# Fitting a nanobody to a Fic family toxin

How does a binder grip a surface built largely from alanine, serine and valine, with aromatic and charged groups scattered among them? That is the problem posed by this patch of helices and loops on the toxin component of a Fic family toxin-antitoxin system from Streptomycetaceae. Every structure and change in binding described here is predicted, not measured.

Target sequence: MILRVDRAWLLDIAHQFLPRDPDITDFGSLAAAVARHVDEVMDVPVYGGVNQRAAALMHQLVRVPALEFGNEHFAAVVAASYLSASGVIVTAEPKQAVELAGRIRNGQADVRDVAEAIRSWYR

Starting nanobody: QLQLVESGGGLVQAGGSMRLSCAASGSIIGAFMGWHRQAPGKQRELVAAIAGRLTNYDDSVKGRFTISRDNTKNTVYLQMNSLKVEDTAVYYCARLLIDSRSFRLYWGQGTQVTVSS

Here is the predicted structure of the unmutated complex.
């Protein structure tokens, strides 16, 4: 079963895991991440797997910052949290998340690239 | 020191009920926690997760199992109803540990659940 999350869940993650509890500056970006990860065309999911959905969330939140600070950290934590809540045993190293977030920020990784890279975050 | 201690496992007849408890050494407010199980010769698999306000269940247990938490007791529960022989496994409590530098699951020692026909 593929987990669906909502905006309240994203806010819980920011509050639970981010240092200094940054303010929300763009609630619309949170809503967009939610809409993106569950999107369907003709009743077929655009992102059909756990990795693809985690990637859709992460990519959105890096490209369109929702917080006053810490957006790359937030996006990585959201992806890891989504994987874990979906039953994936996450074992990611810090540099993997930093490198991936940087590639997204620089326009060098689309959602497909992110989903592939996330495979190295678990076994 | 984070500690997770599972309890409540044992032997139960098919169709029966059992409640597992996972006592944490510190606050679980807002924590992402879950129950996983591992049957002999199989990989560890998610049973149920509680992640903020969301719960998620494996399809094989949905409608039969309920995850909950009591923040005042720092305890996560798994209520297991209508137990089947295929639910026989070691059940592990897990907590997602995330900081700015790492992402991993922290595991308890596990508790055996055996469902007899």

Numbering runs sequentially along each chain, not by an antibody scheme. Each design makes one swap in the incumbent, the best nanobody so far.

## 1. R101P

In the binder's CDR3, Arg101 only grazes target Glu93 and Pro94. True or false: R101P changes binding very little?

False; predicted binding deteriorates, and the starting nanobody remains the incumbent. Proline does settle against target Pro94 and Ala97, so the contacts do not explain the loss. Its ring may restrict the loop's backbone unfavorably.

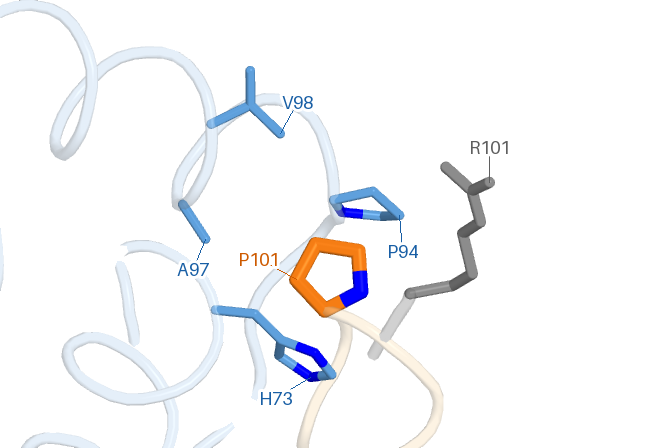
R101P, with the old side chain in gray, the new one in orange, and target His73, Pro94, Ala97 and Val98 in blue. In every panel, a dashed line is a polar contact in that particular model; the description keeps to bonds found in a majority of the models.

## 2. F32V

Phe32, in the binder's CDR1, has no lasting contact with the target. What happens to binding with F32V?

Predicted binding increases, and this design becomes the incumbent. Val32 rests on target Ser81, Ser84 and Ala85, while binder Ala49 and Ala51 gain contact with target Ala85 and Trp9, respectively. The smaller side chain probably lets the nanobody sit closer to the helix.

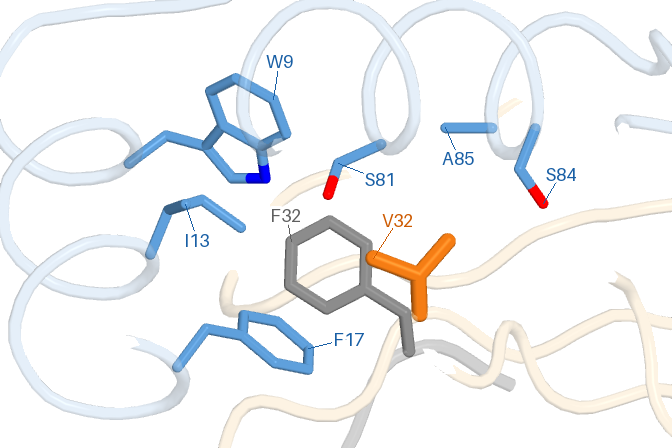
F32V with target Trp9, Ile13, Phe17, Ser81, Ser84 and Ala85.

## 3. R101S

Binder Arg101 still just brushes target Glu93 and Pro94. What does R101S do to affinity?

It leaves predicted affinity about the same, and the incumbent stays. Serine brushes the same residues, suggesting that arginine's charge and length contribute little here.

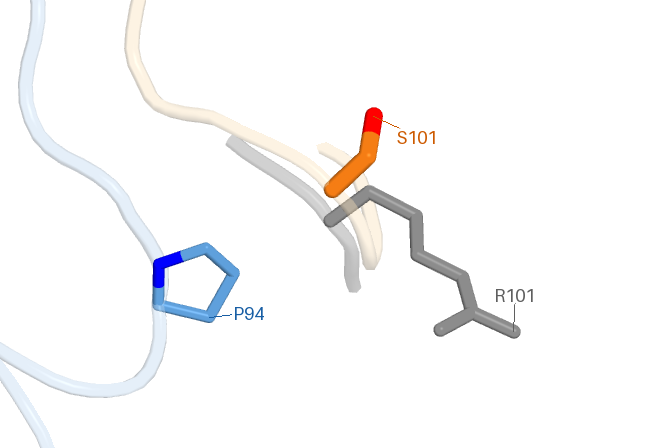
R101S beside target Pro94.

## 4. L54W

Leu54, in the binder's CDR2, lies against target Val5 and Trp9. True or false: L54W makes little difference to binding?

False; modelled binding deteriorates sharply. The nanobody adopts a different pose, with Trp54 against target Ala76, Val77, Ala80, Pro94, Ala97 and Trp121 and hydrogen-bonded to the backbone of Ala92. The indole may be too large for leucine's place, and its new contacts apparently cannot make up for the lost arrangement.

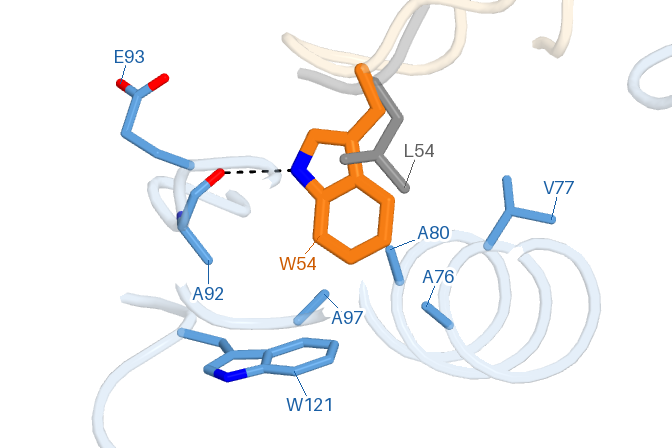
L54W, with the old binder laid onto the new pose, among target Ala76, Val77, Ala80, Ala92, Ala97 and Trp121.

## 5. A49F

The binder's CDR2 residue Ala49 touches target Ala85. If A49F is introduced, what happens to binding?

Predicted binding decreases steeply, and no reliable bound arrangement emerges. A phenyl ring probably cannot fit where a methyl group already reaches the helix.

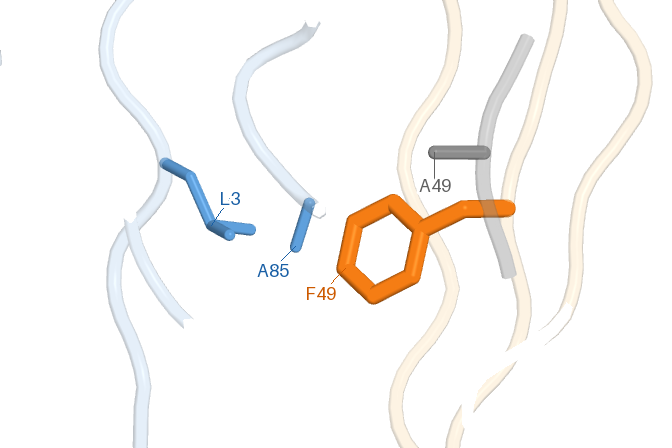
A49F with target Leu3 and Ala85.

## 6. G52R

Gly52, in the binder's CDR2, makes only glancing contact with target Asp12. What does G52R do to affinity?

It reduces computed affinity, so glycine stays. Arg52 leans on Asp12 and forms a salt bridge with it, which makes the loss hard to explain from contacts. The charge pair may not repay the cost of shedding water and giving up glycine's backbone freedom.

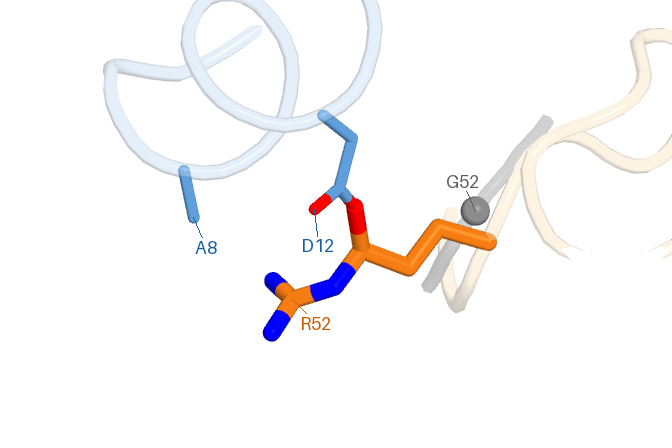
G52R with target Ala8 and Asp12.

## 7. N56Y

Binder Asn56, in CDR2, sits against target Leu3 and hydrogen-bonds to the backbone of Ala85. True or false: binding hardly changes with N56Y?

False; predicted binding is far weaker, and the nanobody's placement becomes uncertain. Tyrosine likely cannot reproduce the short amide's hydrogen bond, and its ring may crowd the interface.

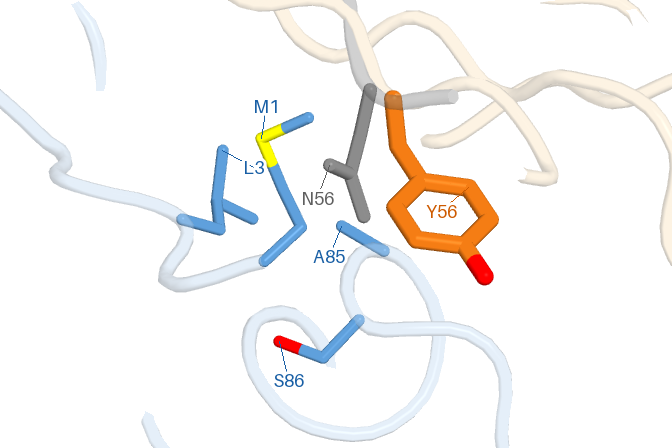
N56Y with target Met1, Leu3, Ala85 and Ser86.

## 8. L54Y

The incumbent retains Leu54 against target Val5 and Trp9. What happens to binding with L54Y?

Binding is predicted to fall greatly, with no trustworthy pose to inspect. Both tyrosine and tryptophan fare badly here, suggesting that this spot suits a branched aliphatic side chain better than a broad aromatic one.

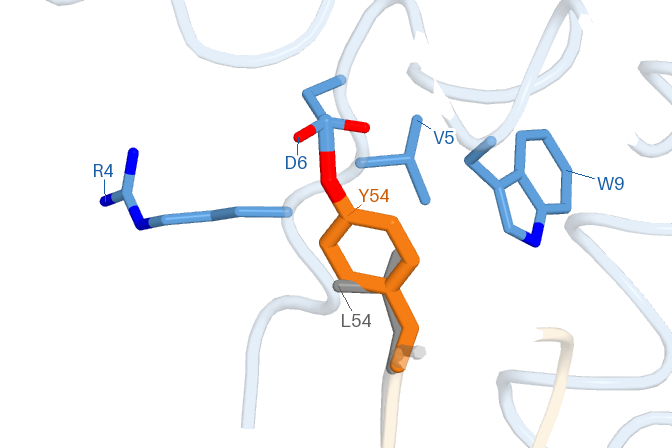
L54Y with target Arg4, Val5, Asp6 and Trp9.

## 9. R53M

Binder Arg53, in CDR2, forms a salt bridge with target Asp12 in the starting design but only skims Ala8 and Asp12 in the incumbent. How does R53M affect affinity?

It cuts predicted affinity severely, leaving no well-defined pose. Arginine's light contacts do not account for so large a loss. One possibility is that the nearby target aspartates favor a polar partner, which methionine does not supply.

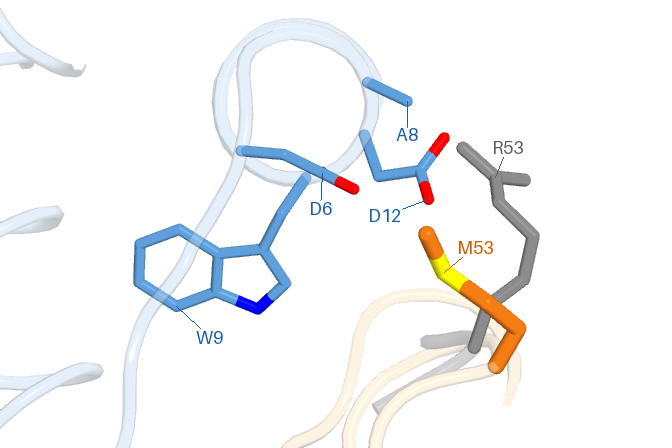
R53M, laid onto the earlier design's pose, with target Asp6, Ala8, Trp9 and Asp12.

## 10. V32A

Binder Val32 nestles against target Ser81, Ser84 and Ala85. True or false: V32A leaves binding nearly unchanged?

False; computed binding deteriorates greatly. Ala32 scarcely reaches target Phe17 and Ser84, although binder Leu96 gains contact with target Ala80. Alanine seems too small to fill the space that valine occupies.

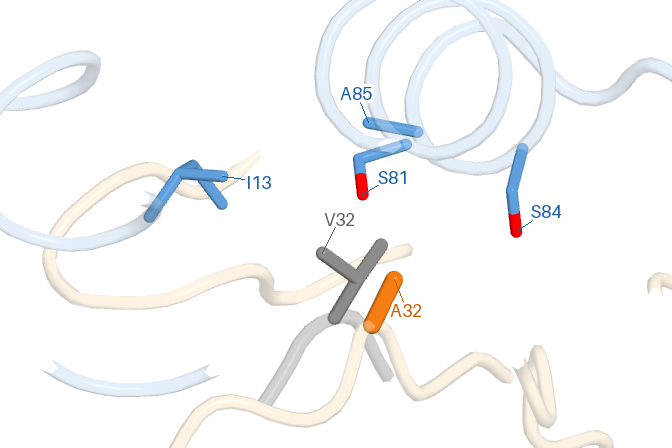
V32A with target Ile13, Ser81, Ser84 and Ala85.

## 11. F103D

Phe103, in the binder's CDR3, sits among target Ala76, Ala80, Ala92, Ala97 and Trp121, and its backbone hydrogen-bonds to that of Ala92. What happens to binding after F103D?

Predicted binding drops sharply, and the complex has no dependable pose. The swap removes a large nonpolar surface and offers a charge to a hydrophobic pocket, where burying it would probably be costly.

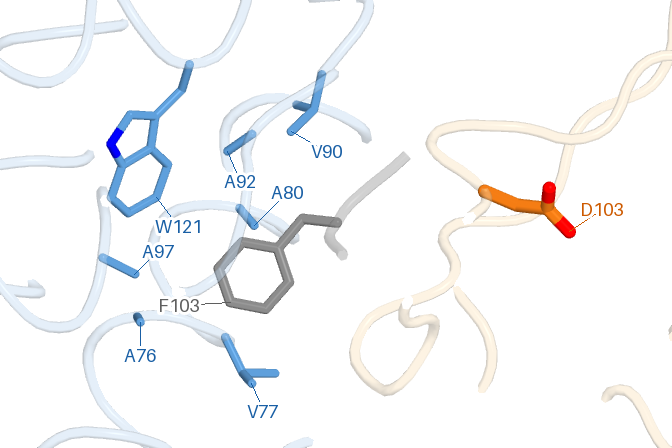
F103D, laid onto the earlier design's pose, with target Ala76, Val77, Ala80, Val90, Ala92, Ala97 and Trp121.

## 12. R53H

Binder Arg53 remains in slight contact with target Ala8 and Asp12. What does R53H do to affinity?

It raises predicted affinity, and the new incumbent carries both F32V and R53H. His53 hydrogen-bonds to target Asp6 and lies against Ala8 and Trp9. Its compact ring plausibly suits this mixed site by offering both polar nitrogens and a flat face for packing.

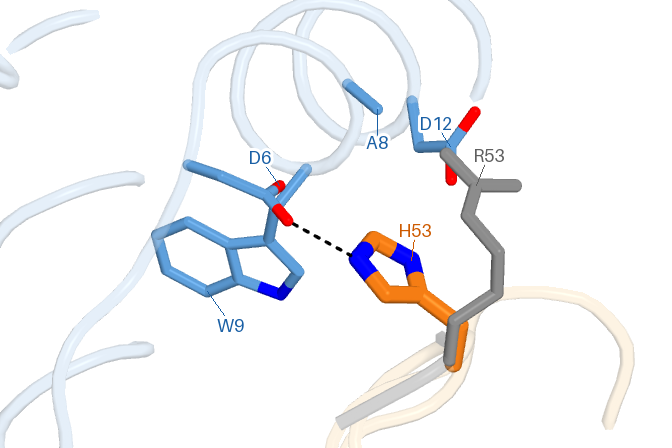
R53H with target Asp6, Ala8, Trp9 and Asp12.

## 13. F103W

Binder Phe103 contacts target Ala76, Ala80, Ala92, Ala97 and Trp121, now with main-chain hydrogen bonds to Thr91 and Ala92. True or false: F103W changes binding very little?

False; modelled binding improves, and F103W joins the incumbent. Trp103 keeps that packing and the Ala92 bond, though not the Thr91 bond, and also reaches target Val77 and Pro94. Elsewhere, binder Leu96 gains target Val90, while binder Asn56 loses target Met1. The larger ring probably fills the pocket more completely.

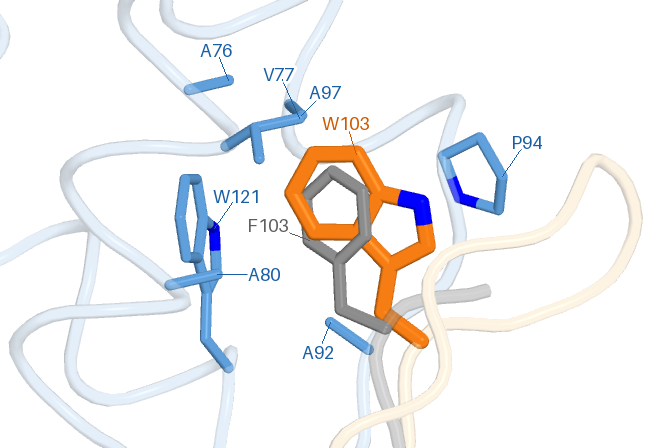
F103W among target Ala76, Val77, Ala80, Ala92, Pro94, Ala97 and Trp121.

## 14. V32A

With His53 and Trp103 in the binder, its Val32 still rests on target Ser81, Ser84 and Ala85. What happens to binding with V32A in this setting?

Predicted binding decreases, though less severely than in design 10. Ala32 only grazes Ser81 and Ser84. The backbone of binder Ala31 gains a hydrogen bond to target Gln16, but His53 loses its packing against target Trp9. Alanine again appears to underfill the site, perhaps cushioned now by the improved contacts elsewhere.

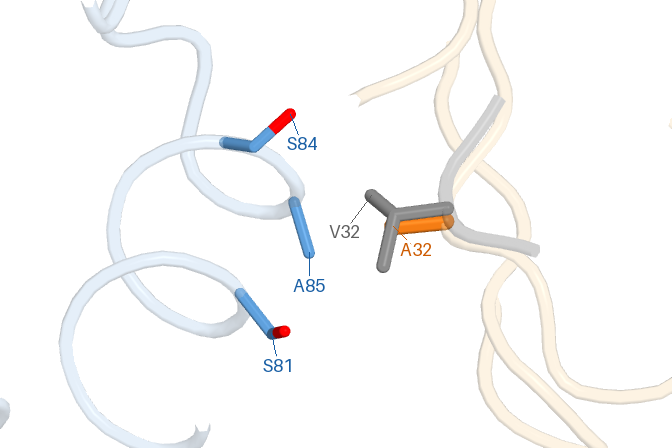
V32A with target Ser81, Ser84 and Ala85.

## 15. Y57L

Tyr57, in the binder's CDR2, scarcely meets target Met1. What does Y57L do to affinity?

It leaves computed affinity essentially alone, and the swap is not carried forward. Leu57 makes no persistent target contact, consistent with a position at the margin of the interface.

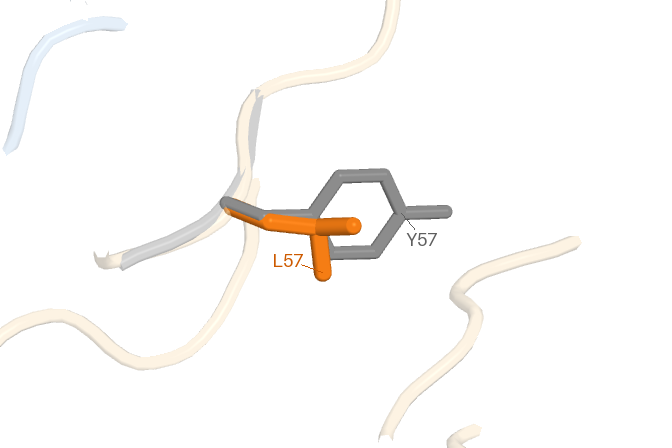
Y57L, with no target residue close enough to be drawn.

## 16. W103Q

Binder Trp103 occupies the pocket lined by target Ala76, Val77, Ala80, Ala92, Pro94, Ala97 and Trp121, with a backbone bond to Ala92. True or false: W103Q has little effect on binding?

False; predicted binding deteriorates. The nanobody takes a different pose, in which Gln103 has no stable hold on the target. A flexible, polar amide is probably a poor substitute for an aromatic ring in these nonpolar surroundings.

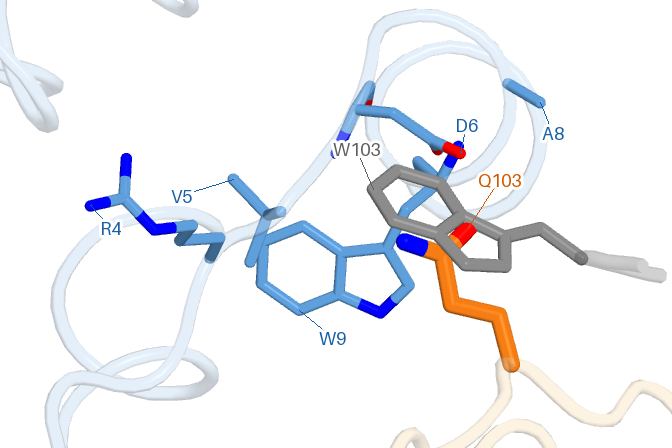
W103Q, with the old binder laid onto the new pose, and target Arg4, Val5, Asp6, Ala8 and Trp9.

## 17. H53V

Binder His53 hydrogen-bonds to target Asp6 and fits against Asp6, Ala8 and Trp9. What happens to binding with H53V?

Modelled binding decreases greatly. Val53 makes no sustained contact, even as binder Leu46 and Asn56 pick up target Met1 and binder Leu105 forms a main-chain hydrogen bond with target Val90. Like methionine, valine has no side-chain hydrogen-bond donor, which supports the idea that polarity matters here.

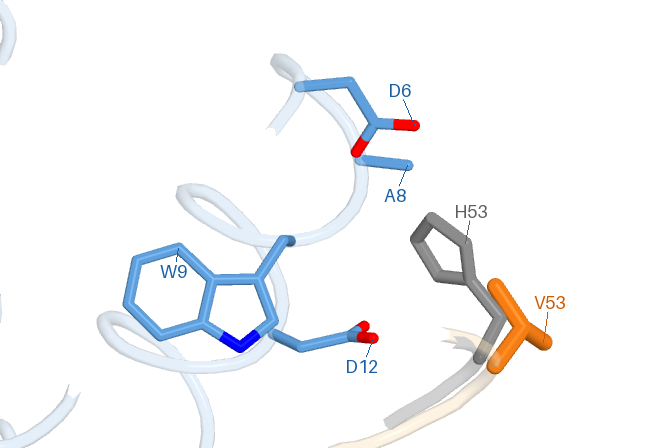
H53V with target Asp6, Ala8, Trp9 and Asp12.

## 18. V32W

The incumbent's Val32 covers target Ser81, Ser84 and Ala85. What does V32W do to affinity?

It reduces predicted affinity by a wide margin. Trp32 touches Ser84 and Ala85, but binder Ala49, Ala51 and Leu96 lose their respective contacts with target Ala85, Trp9 and Val90. The two alanine contacts are those that appear with F32V, so a bulky ring here likely props the surfaces apart.

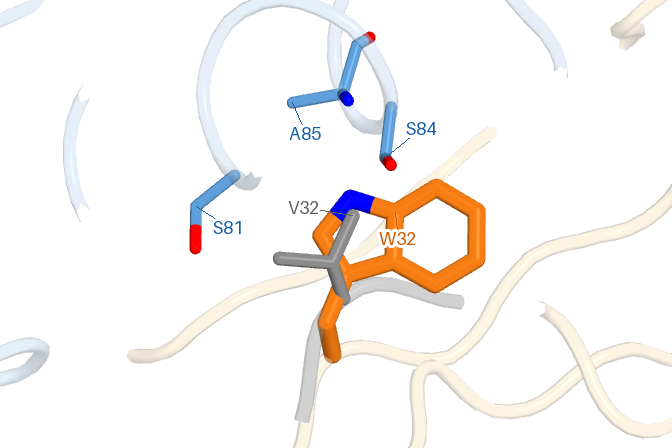
V32W with target Ser81, Ser84 and Ala85.

## What this target wants from a binder

The best design of the series is design 13, which carries F32V, R53H and F103W. It is predicted to bind far better than the starting nanobody, and its interface is modelled with confidence.

Final nanobody: QLQLVESGGGLVQAGGSMRLSCAASGSIIGAVMGWHRQAPGKQRELVAAIAGHLTNYDDSVKGRFTISRDNTKNTVYLQMNSLKVEDTAVYYCARLLIDSRSWRLYWGQGTQVTVSS

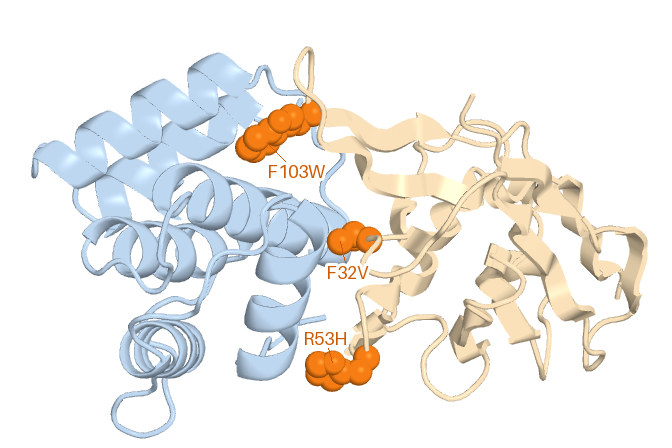
The final complex, with the target in pale blue, the binder in pale orange and the side chains that differ from the start as orange spheres.

The predictions favor a large aromatic side chain at binder position 103, where tryptophan does better than phenylalanine in the pocket beside target Trp121. At binder position 32 they favor the intermediate size of valine, with alanine apparently too small and aromatic rings too large. At position 53 they favor histidine, which can both hydrogen-bond to target Asp6 and lie against Trp9.

Around these, the predictions support keeping the binder's small Ala49, aliphatic Leu54, hydrogen-bonding Asn56 and flexible Gly52. Binder Leu46, Ala51, Leu96, Ile98, Leu105 and Trp107 supply further nonpolar contacts, although no swap tests them. Serine at 101 and leucine at 57 are tolerated without a predicted gain.

The changes to avoid, on these predictions, are aromatic bulk at binder positions 32, 49, 54 and 56, purely nonpolar side chains at 53, charged or polar replacements for the ring at 103, arginine at 52 and proline at 101. A new contact, even a salt bridge, does not guarantee better predicted binding. The favored side chains fit their own site while letting their neighbors stay seated.